# Reshaping a minibinder for a periplasmic heavy metal sensor

The target, a periplasmic heavy metal sensor from a Betaproteobacteria bacterium, perhaps one domain of it: MQVHQMRGGGMERGGMRMLRGLDLSEAQRDQIFKTFHDQAPAMRERMKAARAAHEELRKATTAPSFDGARVRQAADAVGKAQADAAYARAETMSRVLAVLTPEQRAKLEQRRAQGPRRGPRS

The starting binder, 69 residues long: DEELSDEEVREKLKELYEDAKEAYRKGDLDPKEKLEKAFGIYLFAIFNTDNAEIILEAQYYAIDLLDSD

The site is largely helical. At the start, the binder's second and third helices cover greasy target residues such as Phe33, Phe36, Met43 and Met93, with the target's charged Asp30, Arg44, Arg46 and Arg89 around them. All structures and binding effects here are model predictions, not experimental findings.

Every change is made in the binder, on the current lead, meaning the best design so far.

## Trial 1

Problem: Do tyrosine 42 to methionine, aspartate 50 to histidine and aspartate 67 to glutamate help, hurt or leave binding alone?

Solution: They hurt predicted binding, and the starting design remains the current lead. In it, Tyr42 on helix 2 rests against the target's Met43 and Thr92, while Asp50 and Asp67 form salt bridges with the target's Arg89 and Arg44. Removing a ring and a charge could weaken that fit, but the variant has no reliable modelled placement to check.

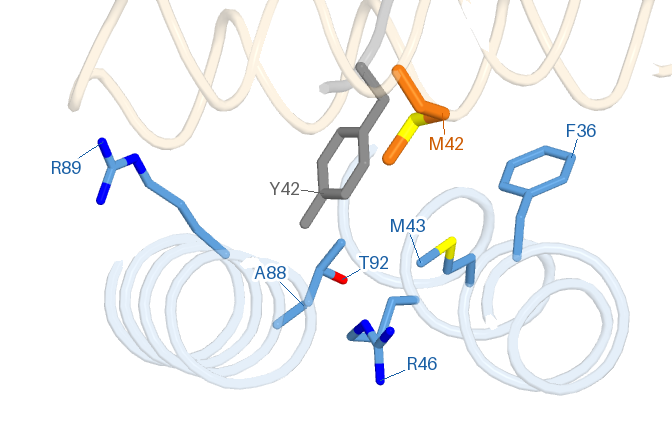
Tyrosine 42 to methionine near the target's Met43 and Thr92, with the old side chain gray, the new one orange and target residues blue. Dashes in these pictures mark polar contacts in a single prediction; a bond that most other predictions lack is treated as absent in the text.

## Trial 2

Problem: Are lysine 12 to glutamate and aspartate 19 to glutamate bad news for binding?

Solution: No, good news: predicted binding rises, and both are carried forward. Neither helix 1 position held the target steadily before. Now Glu12 forms a salt bridge with the target's Arg13, which Glu19 grazes. The binder shifts, gaining helix 3 contacts and losing Asp50's bridge to the target's Arg89. Acids plausibly suit this arginine-bearing loop, though neither change is tested alone.

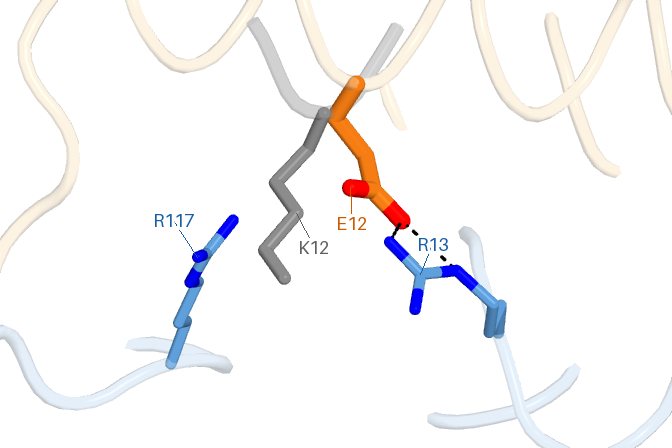
Lysine 12 to glutamate, with the target's Arg13 and Arg117.

## Trial 3

Problem: Are phenylalanine 39 to alanine, isoleucine 55 to valine and glutamine 59 to glutamate deleterious to binding?

Solution: No, they are predicted to be highly advantageous, and all three join the current lead. On helix 2, Ala39 keeps the target's Phe33 and Phe36 but gives up its Ile32 and Thr92. On helix 3, Val55 still meets the target's Arg89, and Glu59 turns a hydrogen bond with the target's Arg46 into a salt bridge. Less crowding and better charge pairing may both contribute.

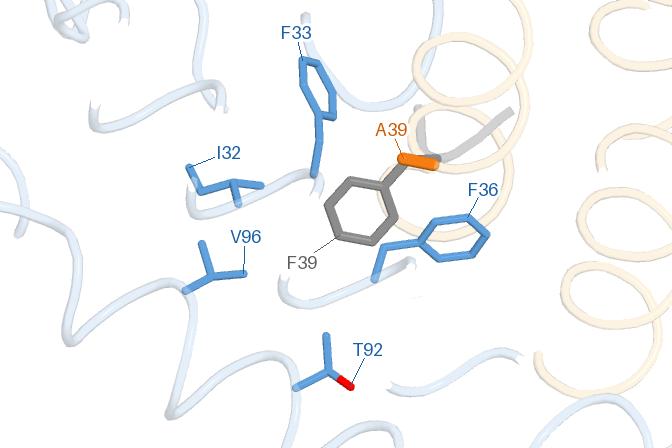
Phenylalanine 39 to alanine, with the target's Ile32, Phe33, Phe36 and Thr92.

## Trial 4

Problem: Is the variant with lysine 37 to arginine and phenylalanine 44 to threonine worth pursuing?

Solution: No, it is predicted to bind worse. On helix 2, position 37 leaves the target's Met11, and position 44 trades packing on the target's Gly14 for a hydrogen bond to its Gly15 backbone. Helix 1 also loses contacts with the target's Arg13, as Glu12 switches to the target's Arg17. A broad ring may cover this glycine-rich stretch better than a small polar group.

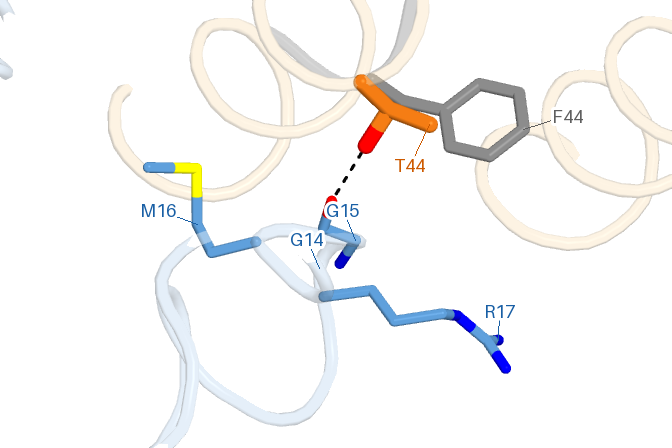
Phenylalanine 44 to threonine, with the target's Gly14 through Arg17.

## Trial 5

Problem: How do leucine 56 to isoleucine and tyrosine 60 to phenylalanine rate: helpful, harmful or neutral?

Solution: Neutral in the prediction, so the current lead stays. On helix 3, Ile56 keeps the target's Gln82 and Ala85 but loses its Arg46 and Ala81. Phe60 holds the target's Met47 and adds its Arg51. Similar hydrophobic shapes seem acceptable here, and the tyrosine hydroxyl looks dispensable.

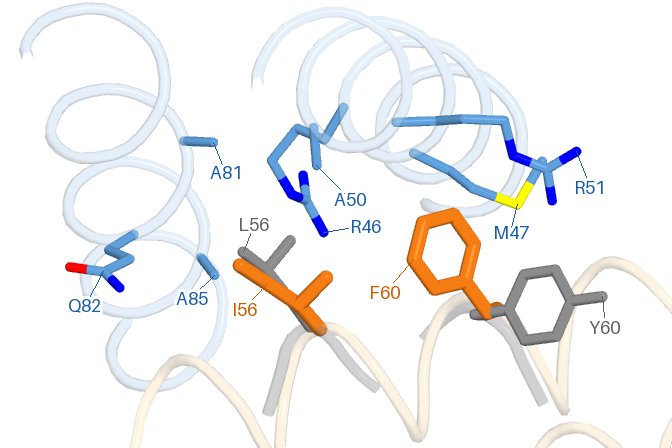
Leucine 56 to isoleucine and tyrosine 60 to phenylalanine, with the target's Met47, Arg51, Gln82 and Ala85.

## Trial 6

Problem: Do leucine 4 to arginine and leucine 35 to phenylalanine spell trouble for binding?

Solution: No, predicted binding is about the same, and neither is kept. In the opening loop, position 4 gives up the target's Pro116 and only brushes its Arg118. On helix 2, Phe35 keeps the target's Phe36 and His37 and adds its Phe33. This aromatic patch seems to accept a ring, without a net gain for the pair.

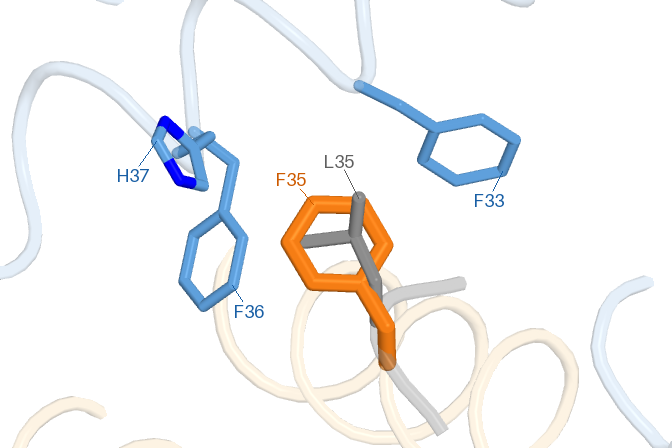
Leucine 35 to phenylalanine, with the target's Phe33, Phe36 and His37.

## Trial 7

Problem: Are glutamate 3 to glutamine, leucine 43 to glutamate and glutamate 53 to asparagine detrimental to binding?

Solution: Yes, they are predicted to be detrimental. Gln3 leaves the target's Arg117, while Asn53 gains a hydrogen bond to the target's Gln82. On helix 2, position 43 moves from the target's Gly15 to its Leu19, and the binder's Gly40 loses its backbone hydrogen bond with that glycine. Placing a charge against a greasy side chain is a plausible cost.

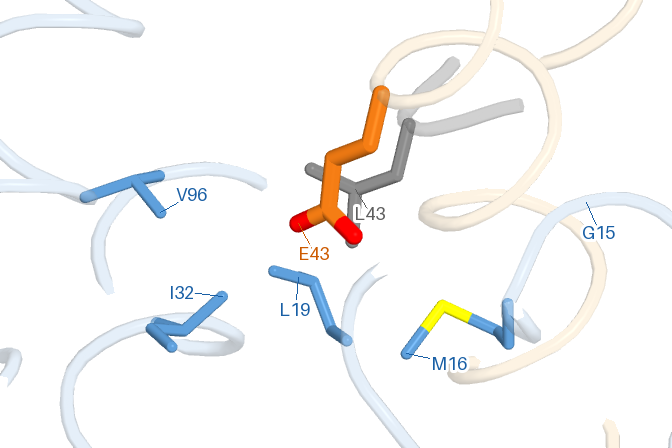
Leucine 43 to glutamate, with the target's Gly15, Met16 and Leu19.

## Trial 8

Problem: Is the variant with glutamate 3 to glutamine and phenylalanine 47 to tyrosine worth taking further?

Solution: No, its computed binding is worse. Gln3 now adds a hydrogen bond to the backbone of the target's Gly115. At the end of helix 2, Tyr47 keeps the target's Met18 and Arg112 but exchanges its Met93 for Leu108. A hydroxyl may suit this greasy pocket poorly, although Gln3, present in both this setback and the previous one, could also be responsible.

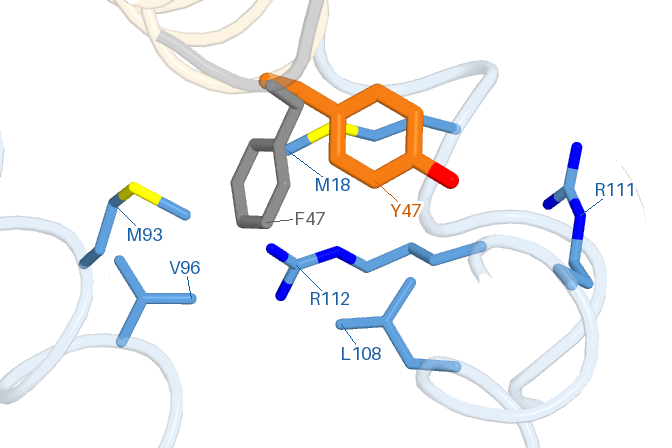
Phenylalanine 47 to tyrosine, with the target's Met18, Met93, Leu108 and Arg112.

## Trial 9

Problem: Do glutamate 2 to aspartate and alanine 62 to serine help, hurt or make no difference?

Solution: They make little predicted difference and are not kept. Glu2 only skims the target's tail, so the shorter Asp2 has little to lose. On helix 3, Ser62 sits against the target's Phe36 as alanine does, probably because it is nearly as small.

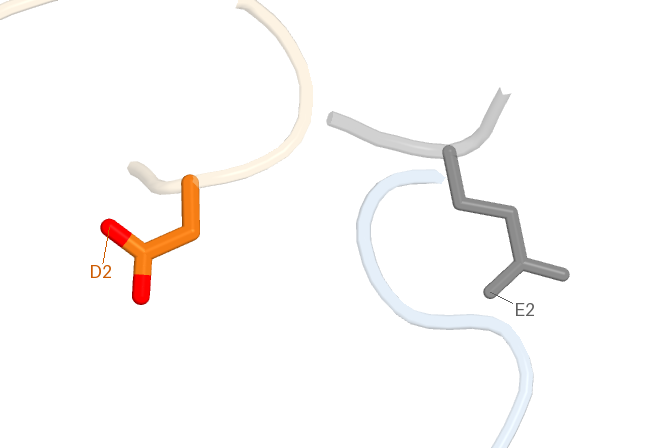
Glutamate 2 to aspartate, with the old binder laid onto the new pose and no target residue close enough to draw.

## Trial 10

Problem: Are lysine 26 to glutamate, leucine 29 to asparagine and leucine 56 to glutamate bad news for binding?

Solution: Yes, predicted binding suffers. Positions 26 and 29 have no lasting target contact before or after. Leu56, however, nestles among the target's Arg46, Ala81, Gln82 and Ala85, and Glu56 holds none of them, despite the arginine. Lost hydrophobic packing is a likely cause. The binder's Ile46 also loses its backbone hydrogen bond to the target's Arg89.

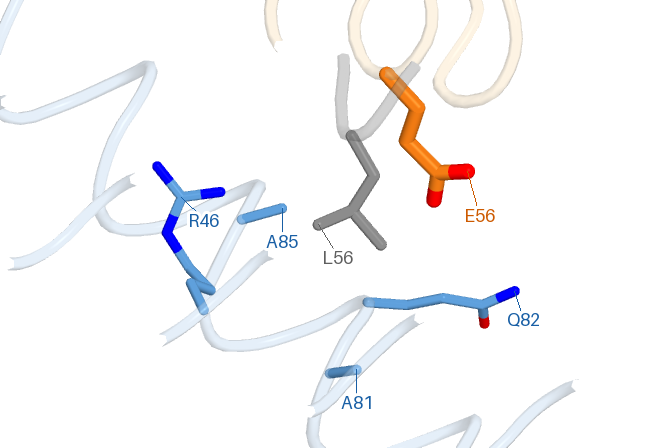
Leucine 56 to glutamate, with the target's Arg46, Ala81, Gln82 and Ala85.

## Trial 11

Problem: Are glutamate 36 to phenylalanine, alanine 39 to phenylalanine and leucine 56 to phenylalanine deleterious to binding?

Solution: Yes, severely so in the prediction. The two helix 2 rings reach additional target residues, but the binder's Ala38 and Tyr42 lose the target's Phe36. Phe56 abandons the leucine's niche for the target's Ala50. Together, the three rings may be too bulky for the helices to seat as before.

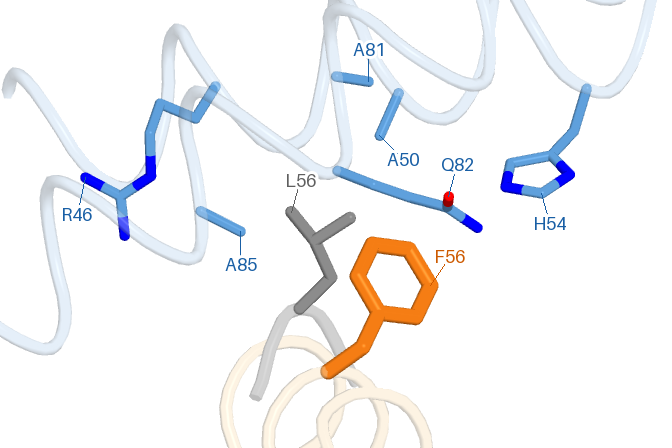
Leucine 56 to phenylalanine, with the target's Arg46, Ala50, Gln82 and Ala85.

## Trial 12

Problem: Is the variant with isoleucine 46 to threonine, alanine 62 to methionine and leucine 66 to glutamate worth pursuing?

Solution: No, it is predicted to bind far worse. On helix 2, Thr46 keeps the backbone hydrogen bond to the target's Arg89 but loses its Thr92 and Met93. On helix 3, Met62 adds the target's Met43, and the once loosely placed position 66 forms a salt bridge with the target's Arg44. These gains apparently cannot offset lost hydrophobic cover or possible crowding by methionine.

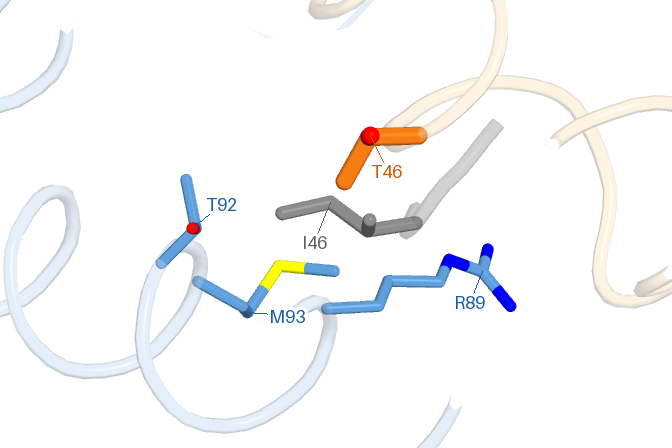
Isoleucine 46 to threonine, with the target's Arg89, Thr92 and Met93.

## Trial 13

Problem: How do lysine 26 to threonine, aspartate 28 to glutamate and lysine 37 to isoleucine rate: helpful, harmful or neutral?

Solution: Harmful, by prediction. Position 26 still has no steady partner, loop position 28 loses the target's Met6, and position 37 loses its Met11. Nearby binder residues also release the target's Arg13, Gly14 and Gly15. As in trial 4, replacing Lys37 accompanies a looser hold on this stretch, though other changes are present both times.

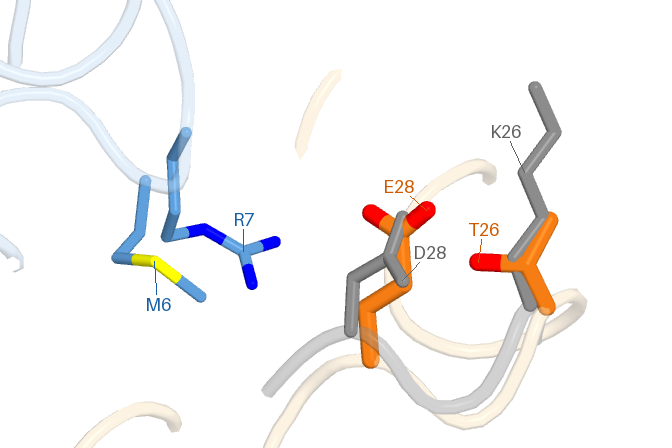
Aspartate 28 to glutamate and lysine 26 to threonine, with the target's Met6 and Arg7.

## Trial 14

Problem: Do glutamate 19 to tyrosine, glutamate 33 to glutamine and leucine 56 to methionine spell trouble for binding?

Solution: No, the predicted effect is about neutral, and the current lead stays. Glu19 and Glu33 form salt bridges with the target's Arg13 and Arg7, and their replacements let go, suggesting that neither bridge is essential. Met56, flexible and hydrophobic, keeps all of the leucine's partners.

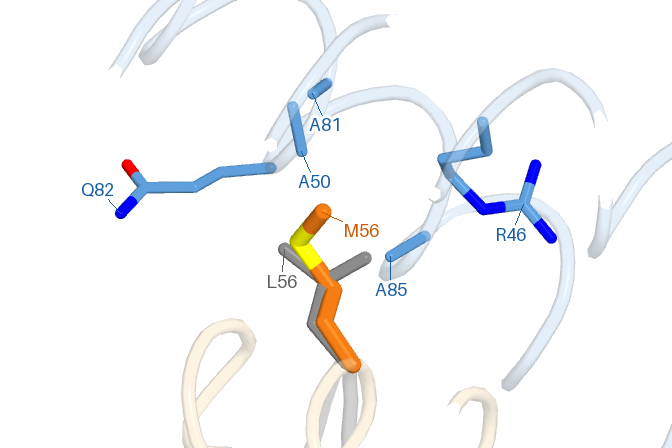
Leucine 56 to methionine, with the target's Arg46, Ala81, Gln82 and Ala85.

## Trial 15

Problem: Are glycine 40 to arginine, tyrosine 42 to methionine and valine 55 to proline detrimental to binding?

Solution: Yes, predicted binding falls sharply. In the current lead, Gly40 hydrogen bonds backbone to backbone with the target's Gly15, Tyr42 covers the target's Phe36, Met43 and Thr92, and Val55 meets its Arg89. Arginine could block that close approach, and proline could distort helix 3. No dependable bound structure emerges, so these remain guesses.

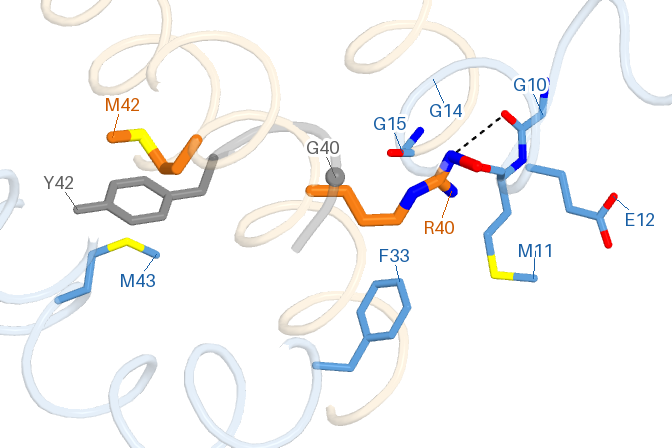
Tyrosine 42 to methionine and glycine 40 to arginine, with the target's Gly14, Gly15, Phe33 and Met43.

## Trial 16

Problem: Is the variant with leucine 43 to glutamine, alanine 52 to leucine and leucine 56 to alanine worth taking further?

Solution: No, its modelled binding is much worse. Gln43 only grazes the target's Gly15 and nearby greasy residues. On helix 3, position 52 moves from the target's Gln82 to its Ala86, and Ala56 holds nothing steadily. The binder shifts, plausibly because two well-seated leucines are gone.

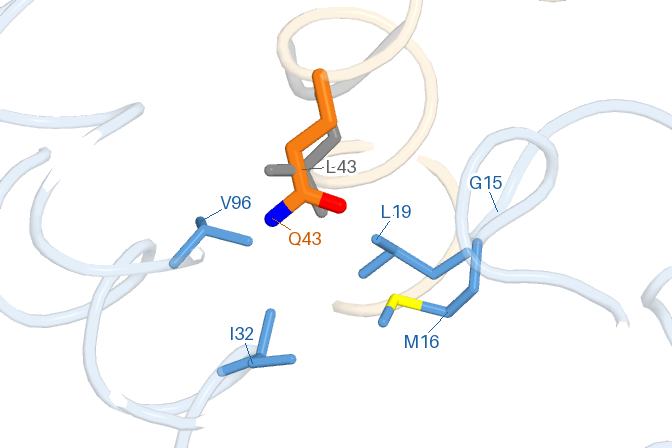
Leucine 43 to glutamine, with the target's Gly15, Leu19, Ile32 and Val96.

## Trial 17

Problem: Do isoleucine 46 to glutamate and isoleucine 63 to phenylalanine help, hurt or leave binding alone?

Solution: They hurt predicted binding badly. Glu46 gains a salt bridge with the target's Arg89 but loses the backbone hydrogen bond to it and contact with the target's Thr92. On helix 3, Phe63 keeps the target's Met43 and Arg44 but drops its Ala40 and Met47. The binder shifts, suggesting that isoleucine's compact, greasy shape matters at one or both positions.

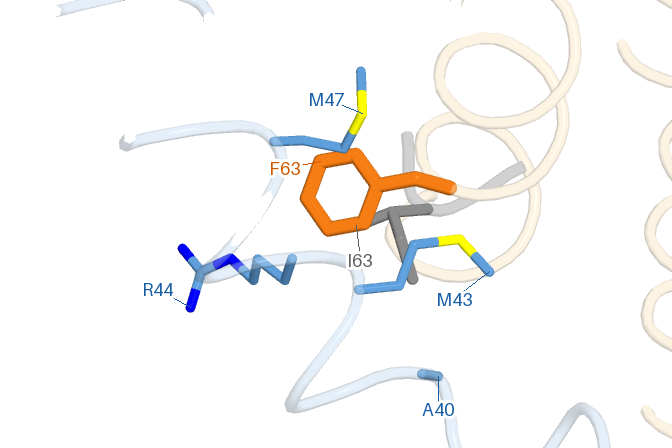
Isoleucine 63 to phenylalanine, with the target's Ala40, Met43, Arg44 and Met47.

## Trial 18

Problem: Are glutamate 2 to glutamine, alanine 52 to lysine and glutamate 59 to tyrosine bad news for binding?

Solution: Yes, predicted binding suffers greatly. Glu2 is peripheral, but Ala52 sits against the target's Gln82 and Glu59 pairs with its Arg46. The changes add bulk and remove negative charge opposite an arginine-rich surface. That may explain the loss, but the variant's placement is too uncertain to tell.

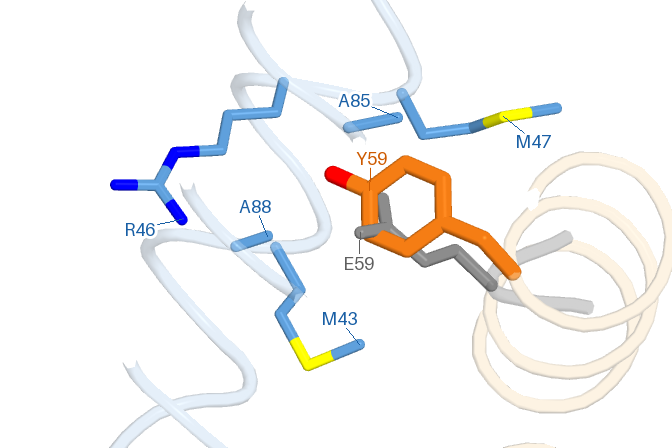
Glutamate 59 to tyrosine, with the target's Met43, Arg46 and Met47.

## Trial 19

Problem: Are tyrosine 42 to valine and glutamate 59 to methionine deleterious to binding?

Solution: Yes, they are predicted to be strongly deleterious. Val42 keeps the target's Phe36 but no longer reaches its Met43 or Thr92. Met59 adds the target's Met47 but forfeits the salt bridge with its Arg46. Both the missing ring and the missing charge are plausible causes.

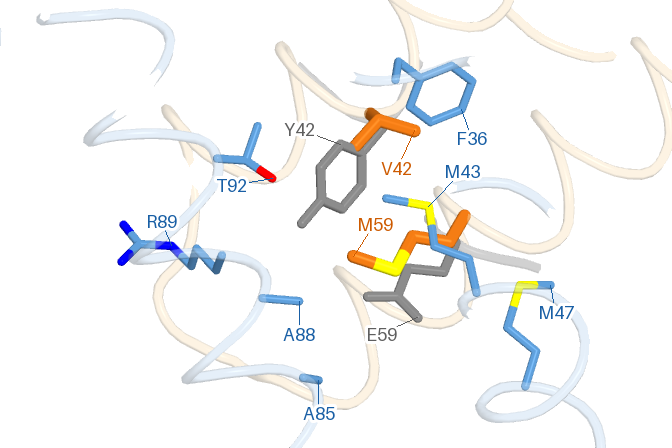
Tyrosine 42 to valine and glutamate 59 to methionine, with the target's Phe36, Met43, Met47 and Thr92.

## What the target wants from a binder

The best design comes from trial 3 and carries Glu12, Glu19, Ala39, Val55 and Glu59. Its modelled interface is confident, and it is predicted to bind far better than the start.

Its sequence: DEELSDEEVREELKELYEEAKEAYRKGDLDPKEKLEKAAGIYLFAIFNTDNAEIVLEAEYYAIDLLDSD

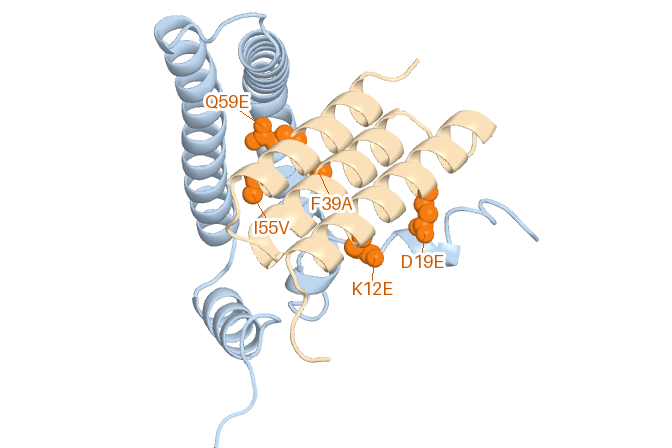
The final complex, with the target pale blue, the binder pale orange and side chains that differ from the start as orange spheres.

Because changes come in groups, preferences at single positions are inferences. The predictions favor a snug hydrophobic center on binder helices 2 and 3: a ring at 42 over the target's Phe36, Met43 and Thr92, and Ile46 and Phe47 by the target's Met93. They also favor Leu43, Ile63, and leucine, isoleucine or methionine at 56. Small residues seem best at 39, 40, 52 and 62.

Around that center, the predictions favor acids facing arginines, notably Glu59 with the target's Arg46 and Glu12 with its Arg13. Lys37 and Phe44 appear to help hold the target's glycine-rich stretch. They disfavor polar replacements at binder positions 43, 46 and 56, added bulk where the chains approach closely, and giving up hydrophobic packing for a new salt bridge.